Biochemist: The target is the NYN domain-containing protein from Glutamicibacter: MNTANRTLHLIDLENQLGTGCIKADEITKFMALYRDVTHMQETDHVIIAVSSSAGLLELAMAGTTPYRYLHKSGKDGADHELQNVMLLENIAERFDRIVLASGDGGFVDAVLALGQEGAYVTVVGRTGHISKRLQLVARSMIELPIYDIERLAA

The starting minibinder is: MSTKEELIERFVAVILGKASIEEGREVIREMRELDAAGVDLGFRIVIEYDPDTGKPTATYERLN

Modelled complex:
Amino acid sequence: MNTANRTLHLIDLENQLGTGCIKADEITKFMALYRDVTHMQETDHVIIAVSSSAGLLELAMAGTTPYRYLHKSGKDGADHELQNVMLLENIAERFDRIVLASGDGGFVDAVLALGQEGAYVTVVGRTGHISKRLQLVARSMIELPIYDIERLAA
Amino acid sequence: MSTKEELIERFVAVILGKASIEEGREVIREMRELDAAGVDLGFRIVIEYDPDTGKPTATYERLN
């Protein structure tokens, strides 16, 4: 068994920014905030998902490496890709801590399953934008400081 | 090959360092126009970066 304290971050970028129209400079600002409030380490593994095709390229051009980027076009594509990771990649066996950066209640079943498999699941989201059901099933929660959605949507 | 597929190939070329940053901005603009029009490009992509070199790889598939 690997005894290192390993953390995986699962980031629904559009959910965290509150918009599907994301730009590289806003991604960079978000990731700096995210790293600070979550105390992300260099050794942490990061998976970022987007539903927007333009957002995928913006994400790549933001220069945030080493990360895995997942994109599936269509409604809820990012959610679908992240839930596939949570349910099908045995991440509770590989990581002691899992940080889900989404407030979407659609993740409730996946978060519950990972916790039952022994993972310490933290949910991260903007204040007021984390599903109450998600809060009840997560081991802990981090609220992000206020973020101006209108500025990002420009 | 459709316009959607051509756009995805141009995107991949930008990611892999085979196209200019200016081409990348143009691809973004075109993708945003399609997104605003509600057009689903119908693909899935995974981009992974080598942790030692930062070199990208891209694997994509059509959904239809």

Structural biologist: All the structures and binding effects we discuss come from computation rather than measurement.

Biochemist: What does M to L at position 31, in the binder's second helix, do?

Structural biologist: It is computed to be strongly favorable, and this candidate becomes the working design. Both side chains rest against target S53 and A54, so the contacts alone don't explain the gain. Perhaps the less flexible leucine fits these small residues more snugly.

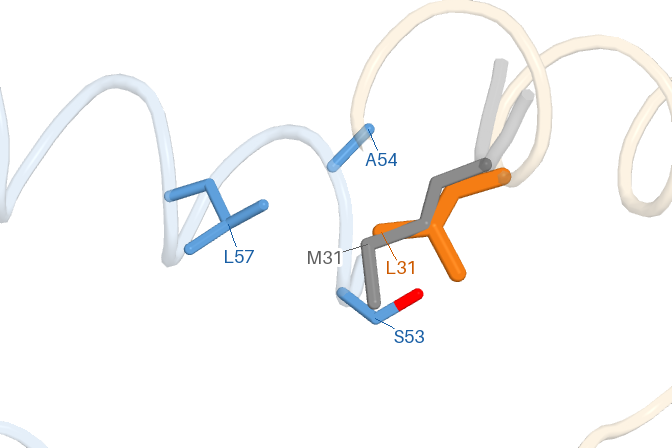
M to L at position 31 is shown with target S53, A54 and L57, with the old side chain gray, the new one orange and target residues blue. Throughout, dashed lines are the polar contacts of just the one model drawn; the text goes by what most predictions agree on, which may be fewer bonds.

Biochemist: How about L to Y at position 41, F to L at 43 and E to F at 48?

Structural biologist: The calculation strongly disfavors them. Loop residue Y41 gains hydrogen bonds to target S53. In the first strand, however, L43 loses phenylalanine's packing against target S53 and H71, and F48 gives up target R68. Those losses may outweigh the gain.

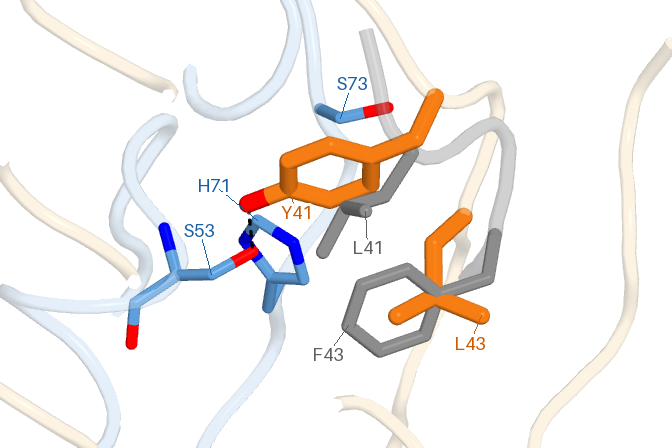
F to L at position 43 and L to Y at 41 are shown with target S53, H71 and S73.

Biochemist: And R to V at position 25, in the second helix?

Structural biologist: That is predicted to be highly deleterious. Arginine only grazes target M61, and valine makes no lasting contact, which hardly explains so large an effect. Valine's poor helix propensity might contribute.

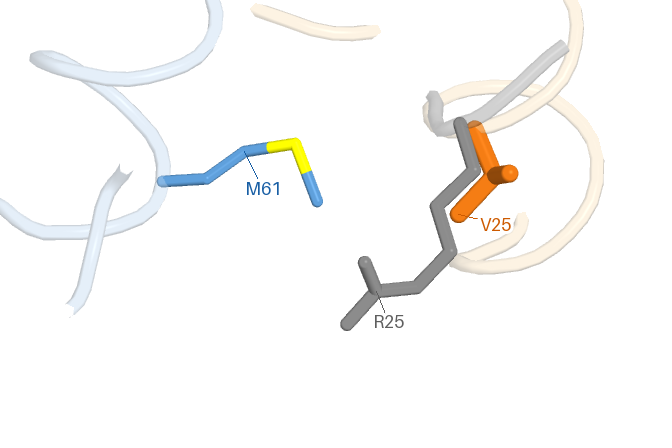
R to V at position 25 is shown with target M61.

Biochemist: What about I to Y at position 15, F to S at 43 and Y to L at 49?

Structural biologist: Together they are computed to be very unfavorable. In the first helix, Y15 trades target L57 for A60 and Y69. S43 hydrogen-bonds to target H71 but loses the ring's packing, and L49 lets go of target Y69. Any of these could be responsible.

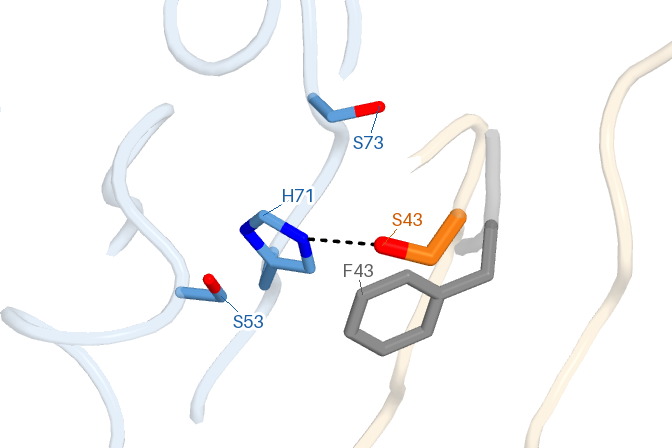
F to S at position 43 is shown with target S53, H71 and S73.

Biochemist: Does R to L at position 44, in the first strand, matter?

Structural biologist: It is predicted to be neutral, so R44 stays. Leucine loses the salt bridge to target E81 but still lies against K72 and E81, suggesting the charge is dispensable.

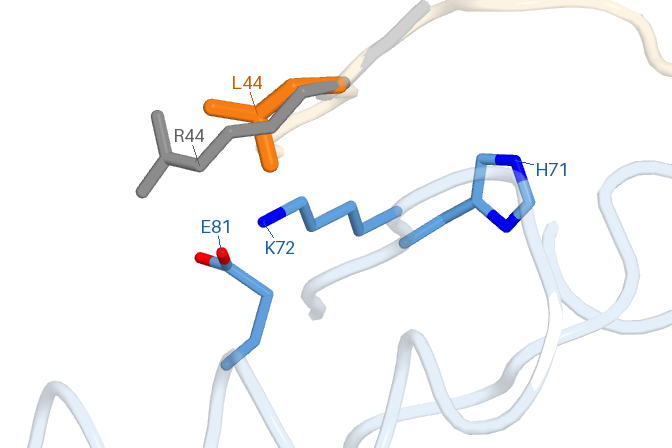
R to L at position 44 is shown with target H71, K72 and E81.

Biochemist: Take V to T at position 14, I to F at 47 and E to Q at 48.

Structural biologist: This candidate is heavily disfavored by the calculation. T14 puts a hydroxyl beside the target's hydrophobic L57. F47 keeps its backbone pairing with target Y69 but shifts from L56 to A60, while Q48 merely brushes target R68. Their effects can't be separated.

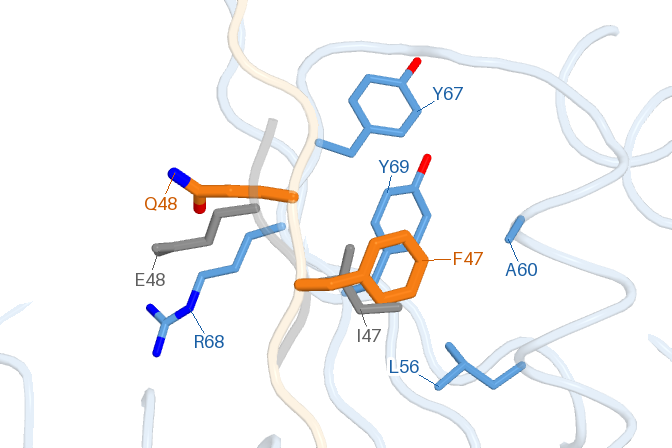
I to F at position 47 and E to Q at 48 are shown with target L56, A60, Y67, R68 and Y69.

Biochemist: What does E to R at position 48 do alone?

Structural biologist: It is computed to be unfavorable. Arginine still lies against target R68, but now positive charges meet and probably repel. Binder Y49 also loses target P66, although R25 gains a salt bridge to target E58.

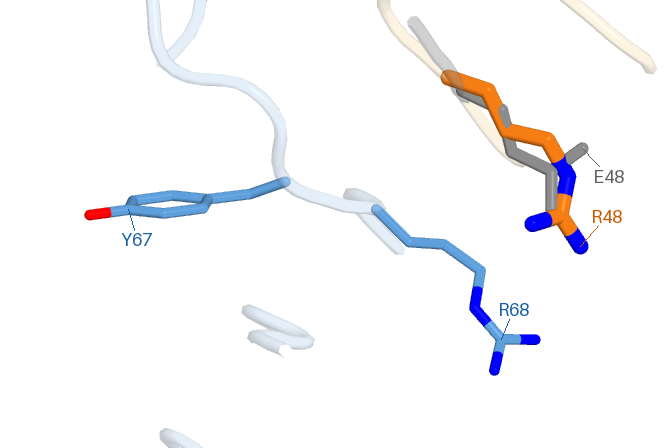
E to R at position 48 is shown with target Y67 and R68.

Biochemist: And V to I at position 14, D to Q at 40 and L to Y at 41?

Structural biologist: The calculation finds little difference, and the working design stands. I14 keeps hydrophobic contact with target L57. Q40 loses aspartate's hydrogen bond to target S73, and Y41 makes no persistent contact. These loop positions seem tolerant, unless the effects cancel.

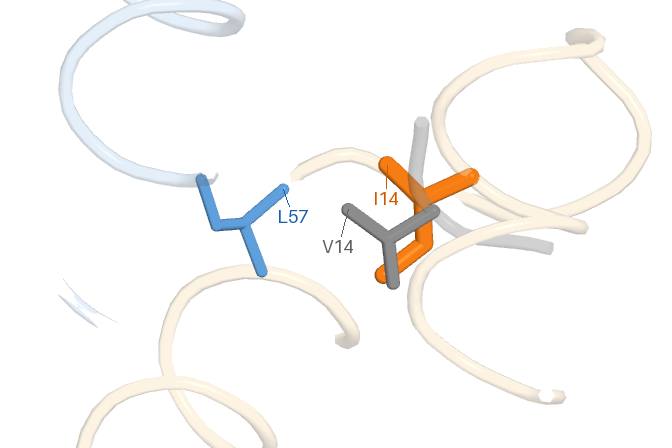
V to I at position 14 is shown with target L57.

Biochemist: How do E to Q at position 5, L to I at 31 and I to Q at 45 fare?

Structural biologist: The combination is predicted to be deleterious. Position 5 stays off the interface, I31 still meets target S53 and A54, and Q45 retains packing and backbone pairing with target H71. With the same partners throughout, the cause is unclear.

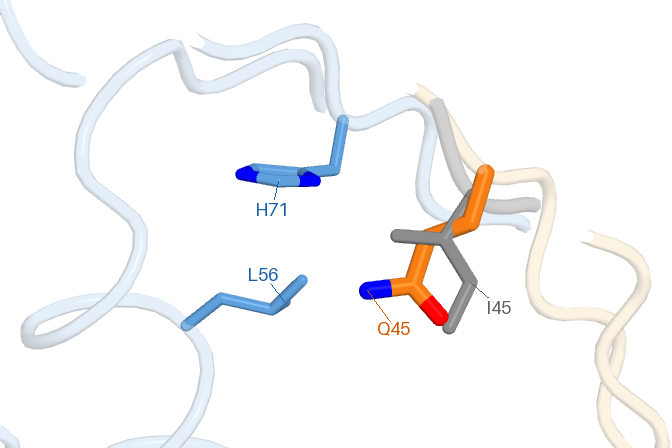
I to Q at position 45 is shown with target L56 and H71.

Biochemist: What about R to F at position 25?

Structural biologist: The calculation disfavors it, even though phenylalanine sits against target M61 more fully than arginine does. Since valine also does poorly, arginine's charge near the target's acidic E58 may matter more than hydrophobic contact.

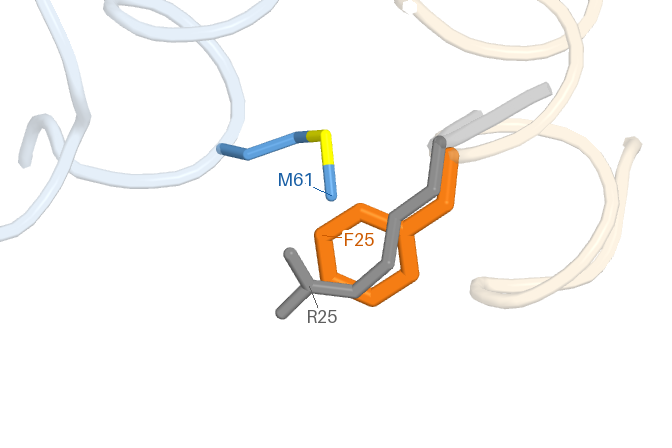
R to F at position 25 is shown with target M61.

Biochemist: And L to W at position 31?

Structural biologist: That is computed to be severely unfavorable. Tryptophan touches target S53 but loses A54. Hydrogen bonds also disappear from binder R32 to target I22, and from binder D40 and G42 to target S73. The bulky ring probably pushes the surfaces apart.

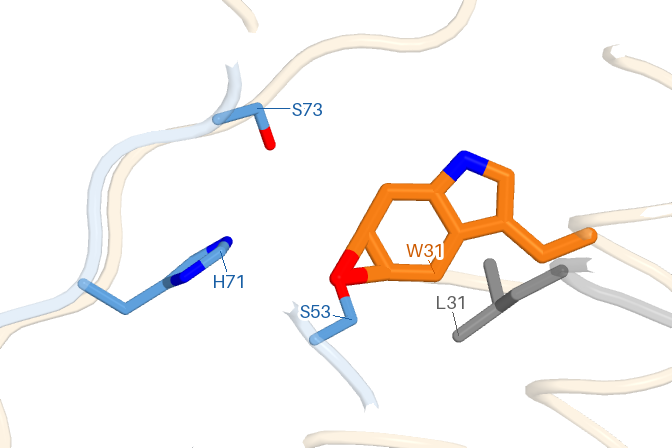
L to W at position 31 is shown with target S53, H71 and S73, with the old binder overlaid on the new pose.

Biochemist: Consider I to Y at position 21, I to M at 45 and T to S at 57.

Structural biologist: They are predicted to be beneficial, and all enter the working design. In the second helix, Y21 settles against target M61, which isoleucine only skims. M45 keeps its backbone bond to target H71 while its side chain reaches L56. Binder S57 is off the interface, and R25 gains a salt bridge to target E58. Better hydrophobic coverage is plausible, but no single substitution can take the credit.

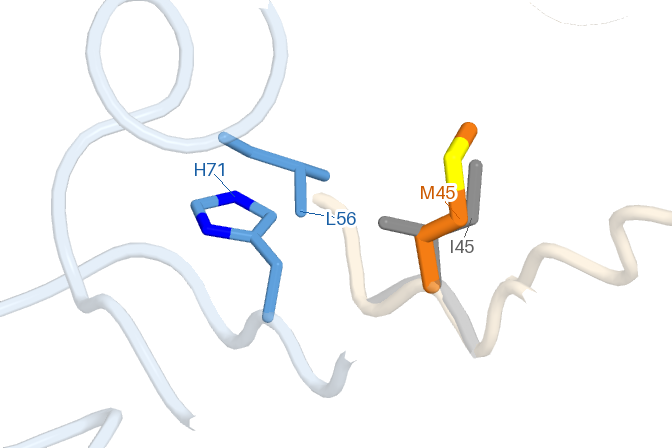
I to M at position 45 is shown with target L56 and H71.

Biochemist: What happens with Y to M at position 49?

Structural biologist: It is disfavored by the calculation. Tyrosine spans target P66 and Y69, whereas methionine, like leucine earlier, reaches only P66. An aromatic ring seems better suited to covering both.

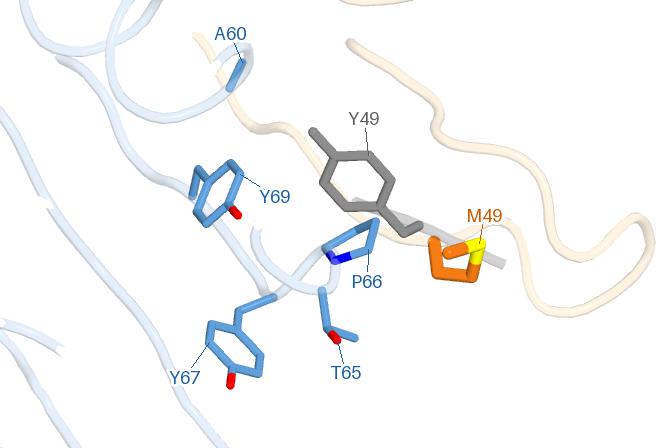
Y to M at position 49 is shown with target A60, T65, P66, Y67 and Y69.

Biochemist: And I to H at position 28, in the second helix?

Structural biologist: The effect is computed to be unfavorable. Histidine still touches target L57 and E58 and adds a hydrogen bond to E58. But binder V14 and Y21 lose target M61, and R25 loses its salt bridge. The polar ring may unsettle this patch.

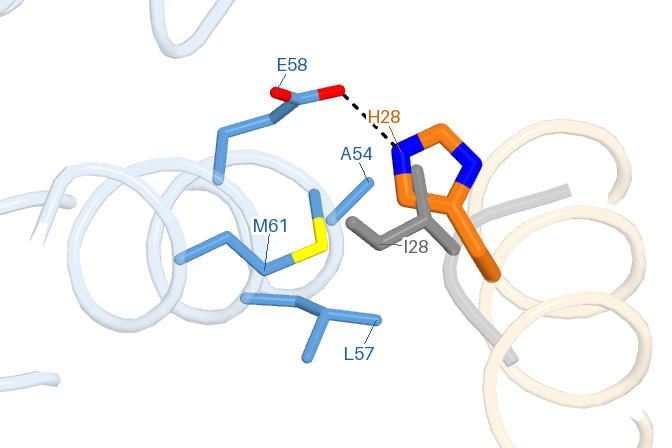
I to H at position 28 is shown with target A54, L57, E58 and M61.

Biochemist: How about R to K at position 44?

Structural biologist: It is predicted to be neutral, and isn't carried forward. Lysine preserves the contact with target K72 and the salt bridge to E81, again suggesting a permissive position.

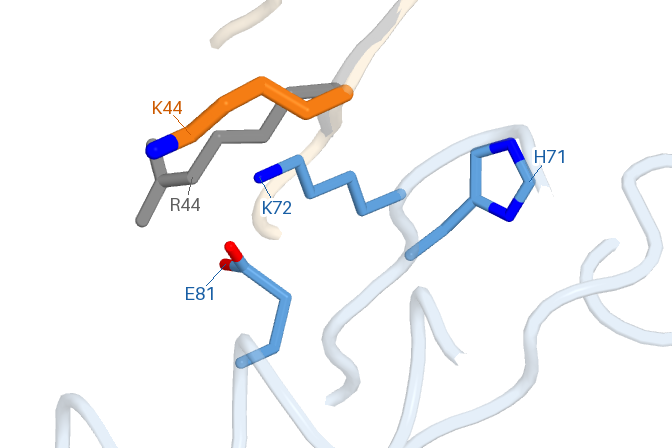
R to K at position 44 is shown with target H71, K72 and E81.

Biochemist: What does F to M at position 11, in the first helix, do?

Structural biologist: The calculation favors it, so M11 joins the working design. Methionine keeps target S53 and L57 but drops L56, so added contact isn't the explanation. A slimmer, flexible chain may ease crowding.

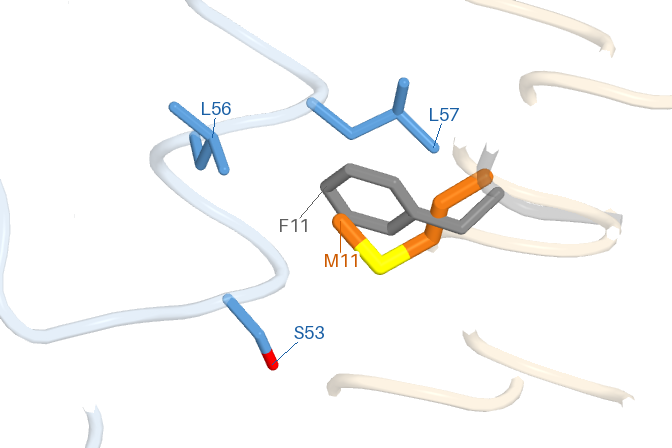
F to M at position 11 is shown with target S53, L56 and L57.

Biochemist: And M to F at position 11, L to M at 31 and M to I at 45?

Structural biologist: Restoring these starting residues is predicted to be highly deleterious. F11 regains target L56, M31 keeps the same partners, and I45 trades target L56 for H71. Binder F43 also slips off target S53. This agrees with the earlier preferences at 11 and 31, without isolating 45.

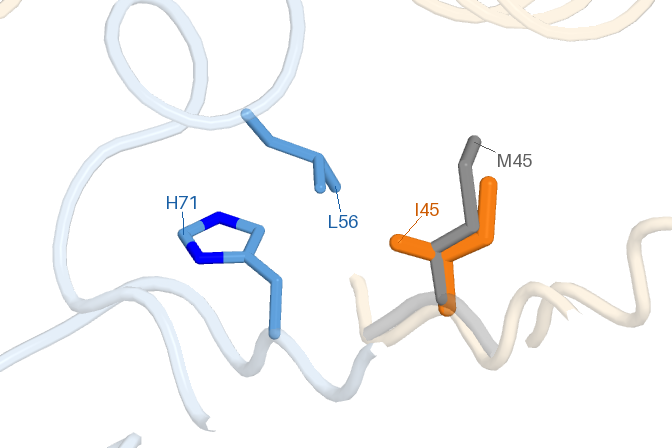
M to I at position 45 is shown with target L56 and H71.

Biochemist: Which design is best overall?

Structural biologist: The working design, carrying M11, Y21, L31, M45 and S57. It has a confidently modelled interface and is computed to be far more favorable than the start: MSTKEELIERMVAVILGKASYEEGREVIRELRELDAAGVDLGFRMVIEYDPDTGKPSATYERLN

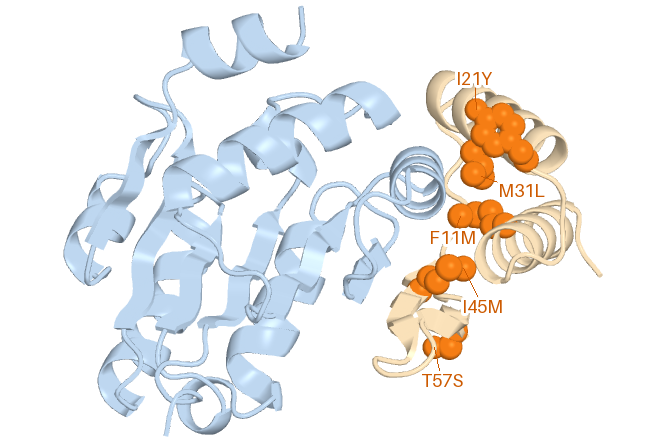
The whole final complex is shown with the target pale blue, the binder pale orange and side chains that differ from the start as orange spheres.

Biochemist: So what does this target want from a binder?

Structural biologist: The predictions favor a strand whose backbone pairs with target Y69, H71 and S73 through binder positions 47, 45 and 43. The best design has aromatic rings at 43 and 49, aliphatic chains at 45 and 47, and glutamate at 48 facing target R68. Position 44 accepts several long side chains.

Alongside, the binder's helices cover the target's S53-to-M61 stretch with hydrophobic residues at 11, 14, 15, 21, 27, 28 and 31, while R25 and R32 pair with target E58. Fit appears to matter more than size, with methionine favored at 11 and leucine at 31. The calculations argue against great bulk at 31, positive charge at 48, a polar ring at 28, hydrophobic replacements at 25 and losing the ring at 49.